Mutating a minibinder against an rRNA methyltransferase

The target is a eukaryotic rRNA adenine N(6)-methyltransferase.

Target sequence: MPKIKAEKKSRIHNDIAKQGIQFNKDFGQHILKNPLIITSMLDKAGLRPTDVALEIGPGTGNMTIKLLDRVKKVIACEIDTRLVAELQKRVQGTPYQAKLQILVGDVLKTELPFFDICVANIPYQISSPLVFKLLLHRPFFRCAVLMFQKEFAQRLVAKPGDKLYCRLSINTQLLARVDMLMKVGKNNFRPPPKVESSVVRIEPRNPPPPINFVEWDGLTRIAFVRKNKTLAAAFKHATTMAVMEKNYRVHCSLNNKEVPEDFDIKQKVQDILTKEEADQMRARTMDIDDFMKLLHAFNAEGIHFA

Starting binder sequence: MEEEAERLFEKALELLKELYKKRGPGSEDDYRYHKRWVELLEKDSDNLHILKEYLETLAEALRR

All structures and binding outcomes here are computed predictions, not measurements.

The first variant is N47Q+T57I+L58Q. The binder's loop residue Asn47 hydrogen-bonds to target His296, while Thr57 and Leu58 in helix 3 rest against target Pro207. Given these mutations, the model expects greatly diminished binding, and the starting sequence remains the working design. No reliable complex emerges. Polar glutamine may suit the proline ring less well than leucine, but the three effects cannot be separated.

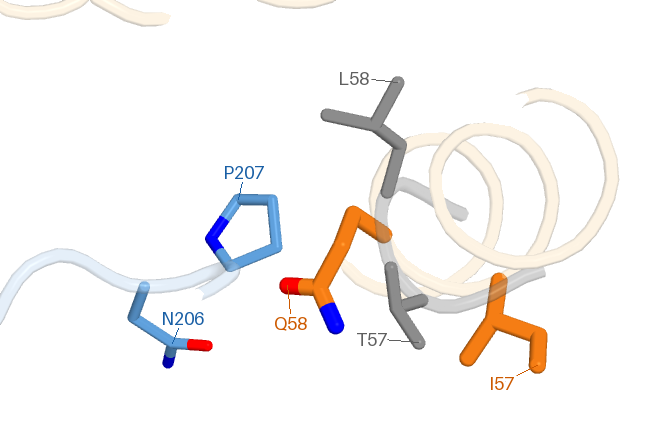
L58Q and T57I near target Asn206 and Pro207, with old side chains gray, new ones orange and target residues blue. Only one of the repeated predictions is pictured each time, with dashes for its possible hydrogen bonds; the description keeps to bonds found in a majority of the models.

R23I+D29N changes helix 1's Arg23, which hydrogen-bonds to the backbone of target Asn206, and helix 2's Asp29, which forms a salt bridge with target Arg205. Adding the pair should make predicted binding much weaker. The model cannot place this binder with confidence. Isoleucine has no side-chain donor and asparagine no charge, so losing both polar links together may be the cause.

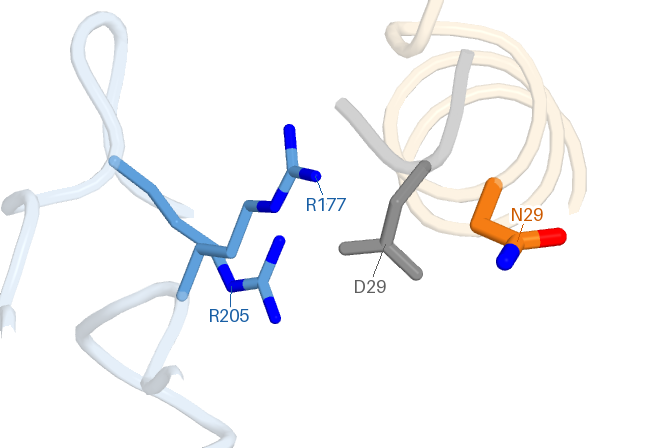
D29N with target Arg177 and Arg205.

Y54K replaces a helix 3 tyrosine lying against target Pro207 and Pro210. In the prediction, it appears to compromise binding severely. No dependable pose remains, and here a single mutation is responsible. Aromatic rings stack well on prolines, and a flexible, charged lysine probably cannot supply that flat surface.

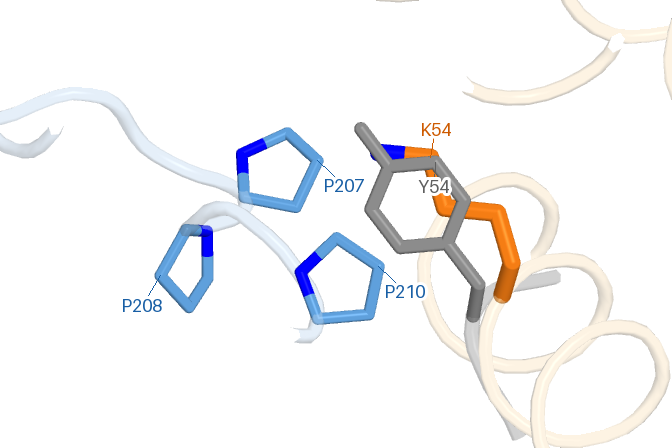
Y54K beside target Pro207, Pro208 and Pro210.

R64Q alters the binder's C-terminal residue, which has no consistent contact with the target. It is likely an improvement, and the variant becomes the working design. Gln64 hydrogen-bonds to target Asn206, and elsewhere binder Arg36 settles against target Asp289. The shorter, neutral amide seems a better partner for the asparagine than arginine is.

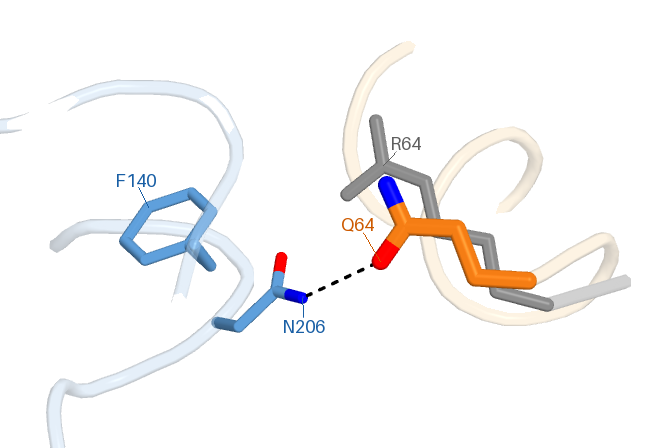
R64Q with target Phe140 and Asn206.

H34Y enlarges a helix 2 residue that sits against target Pro207. With it in place, predicted binding is weaker than for the working design. Tyr34 keeps that contact and adds hydrogen bonds to the target backbone at Asn206 and Pro207, but binder Asp29 loses its salt bridge and binder Leu58 leaves the proline. Accommodating the larger ring may cost more than the new bonds return.

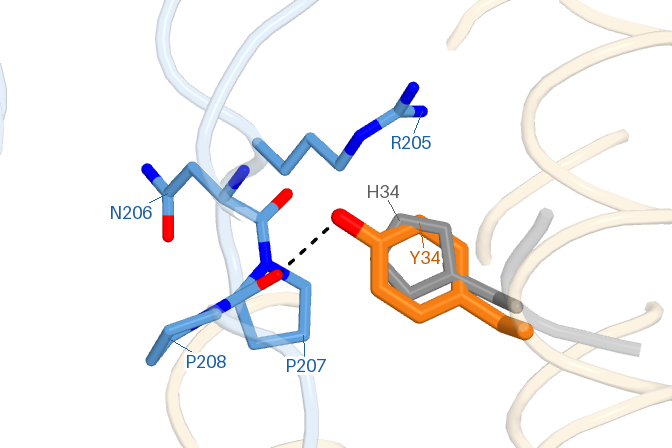
H34Y along target Arg205, Asn206, Pro207 and Pro208.

R36Q+N47Q changes helix 2's Arg36, now salt-bridged to target Asp289, and Asn47, the hydrogen-bond partner of target His296. Given this pair, the model expects sharply diminished binding. It finds no trustworthy pose. Both variants containing N47Q fare this way, which casts suspicion on the longer amide, though the lost charge pair could also explain this result.

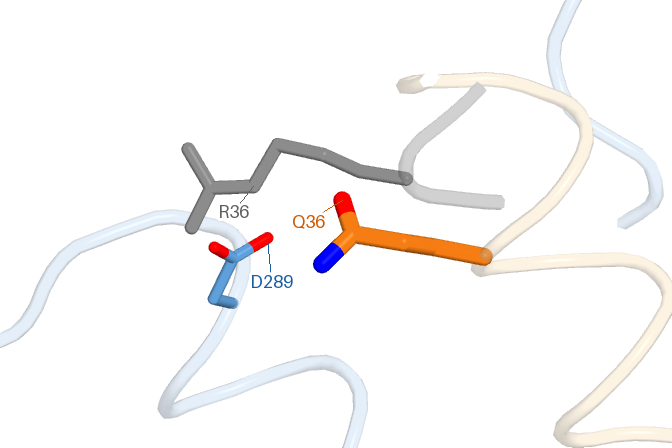
R36Q opposite target Asp289.

T57G+A61G puts two glycines in helix 3, where Thr57 now only grazes target Pro207 and Ala61 nestles against target Asn206 and Pro207. These mutations should weaken binding, by the model's estimate. Gly61 makes no lasting contact, and binder Arg23 and Gln64 both lose their hydrogen bonds to target Asn206. Glycine removes a close-fitting methyl group at position 61 and may also loosen the helix.

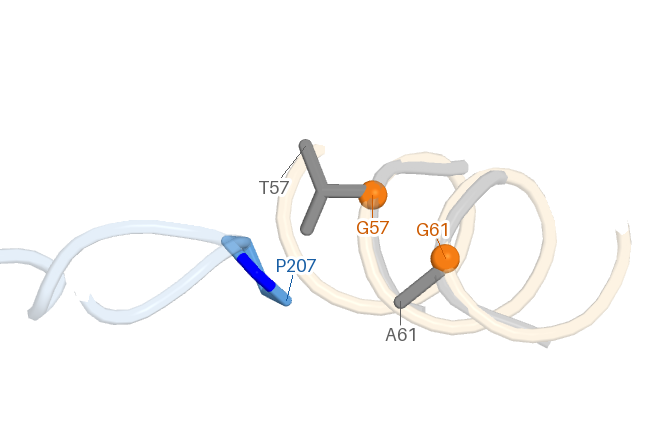
A61G and T57G near target Pro207, with the old binder laid onto the new pose.

D29F+I50R+T57V replaces Asp29, the partner of target Arg205, along with Ile50 and Thr57 in helix 3, which brush target Pro210 and Pro207 respectively. The combination appears to compromise modelled binding. Neither Phe29 nor Arg50 engages the target steadily, and Val57 stays marginal. The binder shifts: its Asp30 takes over the salt bridge, but its Trp37 leaves target Leu174 and Pro209, and its Leu41 leaves target Pro210. That lost nonpolar packing plausibly outweighs the gains.

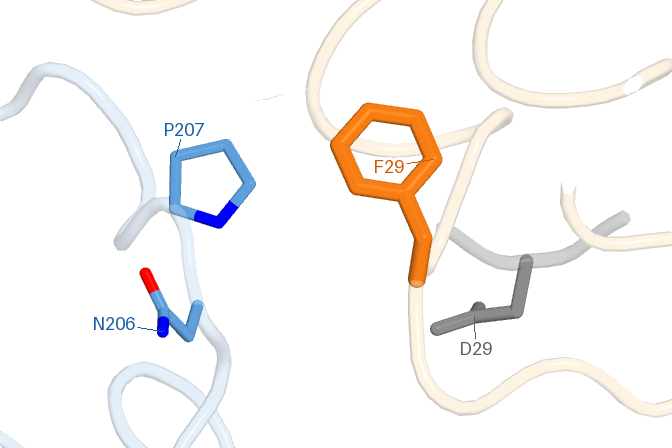
D29F with target Asn206 and Pro207, the old binder superimposed on the new pose.

Y54W+A61L adds bulk to helix 3, where Tyr54 meets target Pro210 and Ala61 meets target Asn206 and Pro207. It is likely a setback. Trp54 reaches both prolines and hydrogen-bonds to the backbone of target Pro208, while Leu61 keeps alanine's contacts. However, the binder's Asp29 salt bridge and Gln64 hydrogen bond disappear, suggesting that the extra bulk disturbs the fit elsewhere.

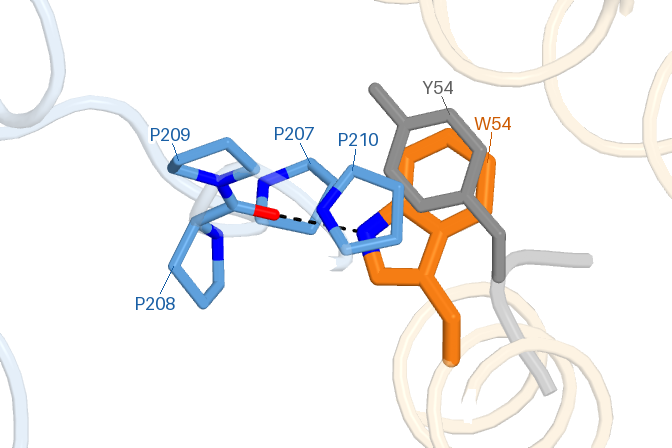
Y54W against target Pro207 through Pro210.

R23H+Y33A+Y54H touches all three helices. Arg23 bonds to the backbone of target Asn206, Tyr33 bonds to that of target Leu174 while lying on target Arg205 and Pro209, and Tyr54 meets target Pro210. With these mutations in place, predicted binding is about the same as for the working design, which is retained. His23 and Ala33 lack steady contacts, but His54 stays on the proline, consistent with a ring suiting that position. In a shifted pose, binder Leu19 reaches target Pro207 and binder Asp30 pairs with target Arg177, perhaps offsetting the losses.

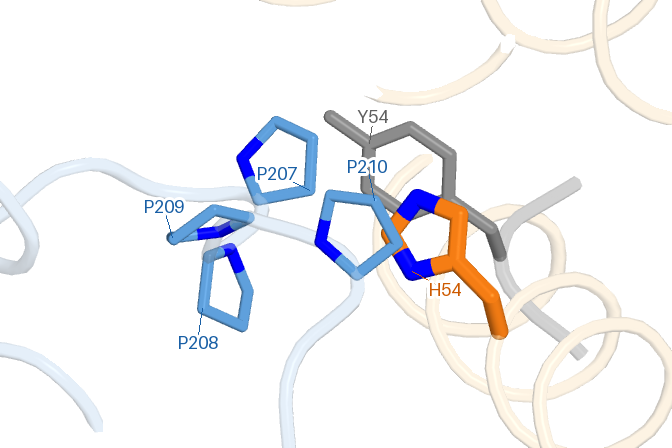
Y54H beside target Pro207 through Pro210.

Y33Q changes only the helix 2 tyrosine that contacts target Leu174, Arg205 and Pro209. Given this mutation, the model expects improved binding, and it joins the working design. Gln33 hydrogen-bonds to target Arg205, binder Asp30 pairs with target Arg177, and binder Trp37 gains a hydrogen bond to target Asp289. Some contacts go, including the binder's Asp29 salt bridge, so that link is dispensable here. A slimmer polar side chain may let helix 2 settle more favorably.

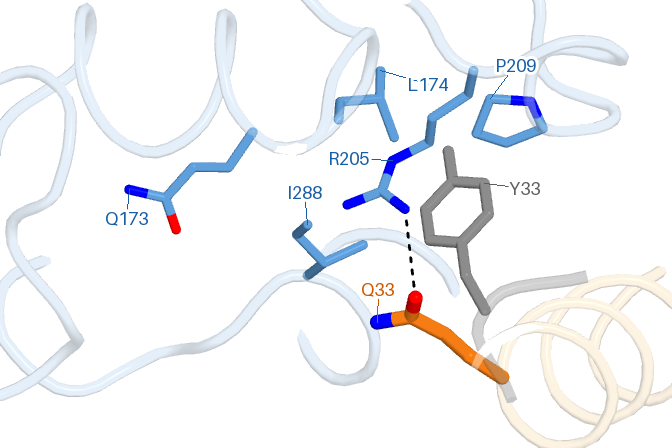
Y33Q among target Gln173, Leu174, Arg205, Pro209 and Ile288.

R23Y+L41R+A61M replaces Arg23, still bonded to target Asn206, helix 2's Leu41, which leans on target Pro210 and His296, and Ala61, now only skimming target Asn206 and Pro207. Adding these should make computed binding far weaker. No convincing complex is found. Putting a charge into leucine's nonpolar contact is a plausible cause, though the other mutations may contribute.

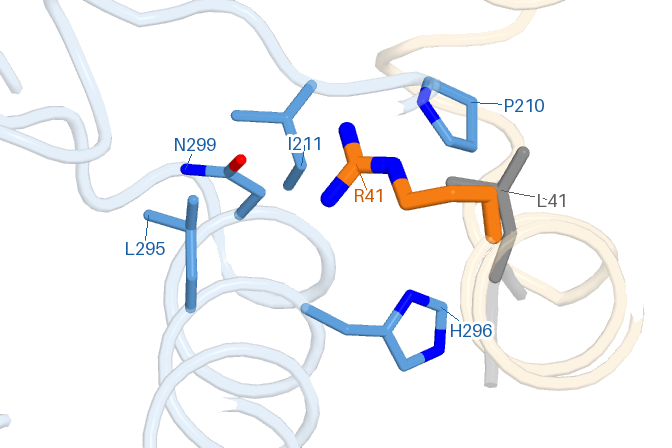
L41R near target Pro210, Ile211, Leu295, His296 and Asn299.

L40I+D44S lies in helix 2, where Leu40 contacts target Asp289, Met292 and Lys293, and Asp44 currently has no stable partner. The pair appears to boost predicted binding and is carried forward. Ile40 keeps the same neighbors, and Ser44 lightly touches target His296 and Ala300. Binder His34, Trp37 and Ile50 gain contacts with target Pro207, Pro210 and Ile211 respectively. The binder may sit more snugly, though neither mutation can be credited alone.

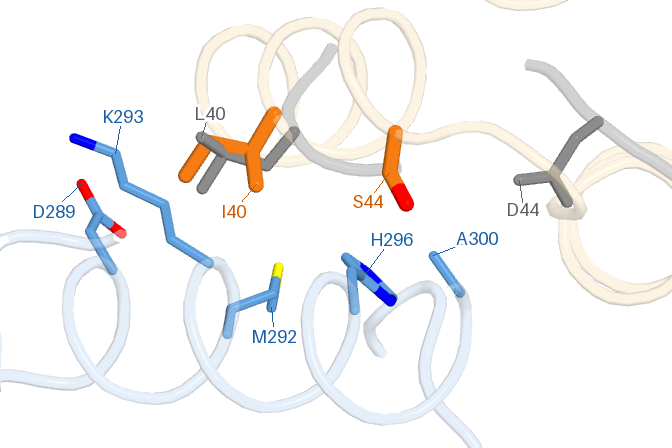
L40I and D44S facing target Asp289, Met292, Lys293, His296 and Ala300.

D46A+T57A+L58I changes loop residue Asp46, which grazes target Ala300, and helix 3's Thr57 and Leu58, now against target Pro208 and Pro207 respectively. It is likely an improvement and becomes the working design. Ala57 and Ile58 keep those proline contacts, Ala46 brushes target His296, and binder Leu41 and Tyr54 gain packing on target Pro210 and Pro209 respectively. Alanine may stabilize helix 3, but other contacts are lost, and the exchange does not clearly explain the gain.

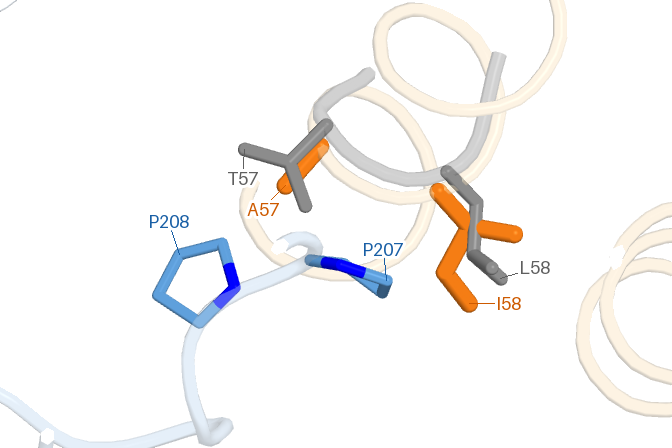
T57A and L58I beside target Pro207 and Pro208.

L16N+W37F changes helix 1's Leu16, at the fringe of target Pro207, and helix 2's Trp37, which contacts target Pro209, Pro210, Ile288 and Met292 and hydrogen-bonds to target Asp289. With both in place, predicted binding is far weaker than for the working design. Phe37 keeps the nonpolar contacts and adds target Leu174, but cannot donate the hydrogen bond, and binder Ile40, Tyr54 and Ala57 each lose some packing. The missing indole may be responsible, although Asn16 could also destabilize the binder's fold.

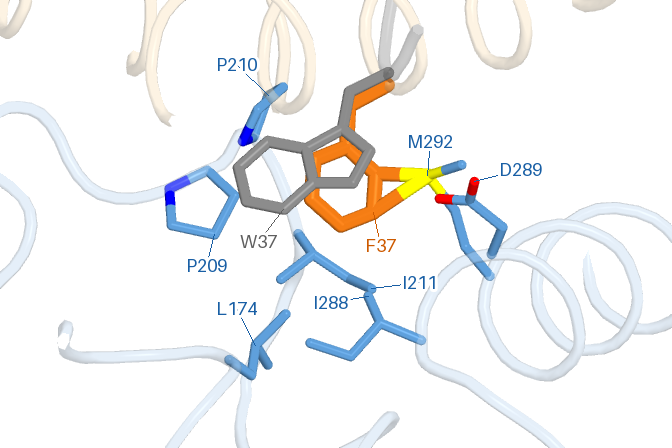
W37F among target Leu174, Pro209, Pro210, Ile211, Ile288, Asp289 and Met292.

The best design overall carries Y33Q+L40I+D44S+D46A+T57A+L58I+R64Q. Its interface is modelled with confidence, and its predicted binding is far better than that of the starting binder.

Final sequence: MEEEAERLFEKALELLKELYKKRGPGSEDDYRQHKRWVEILEKSSANLHILKEYLEAIAEALRQ

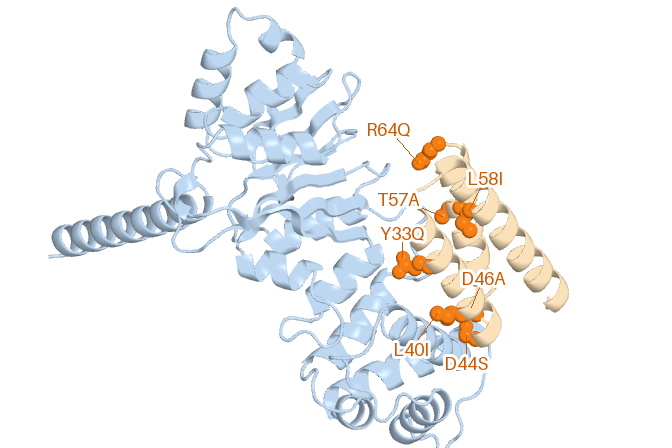
The final complex, with the target pale blue, the binder pale orange and side chains that differ from the start as orange spheres.

The predictions favor a binder that covers the target's Pro207 to Pro210 stretch with rings and compact nonpolar side chains: His34, Leu41, Tyr54 and Ile58, with alanines at 57 and 61. Binder Trp37 links that stretch to the target helix bearing Ile288, Asp289 and Met292, which binder Ile40 and a small Ser44 also meet. Around this core, the favored polar pairs are binder Asp30 with target Arg177 and Arg205, binder Gln33 with target Arg205, binder Arg36 with target Asp289, and binder Arg23 and Gln64 with target Asn206.

Single mutations give the clearest guidance: the predictions favor glutamine at binder positions 33 and 64, and disfavor lysine at 54 and tyrosine at 34. Combined mutations suggest, less certainly, avoiding arginine at 41 or 50, glycines in helix 3, glutamine at 47 and replacement of Trp37. They also caution against enlarging a side chain for an extra hydrogen bond when existing contacts give way to accommodate it.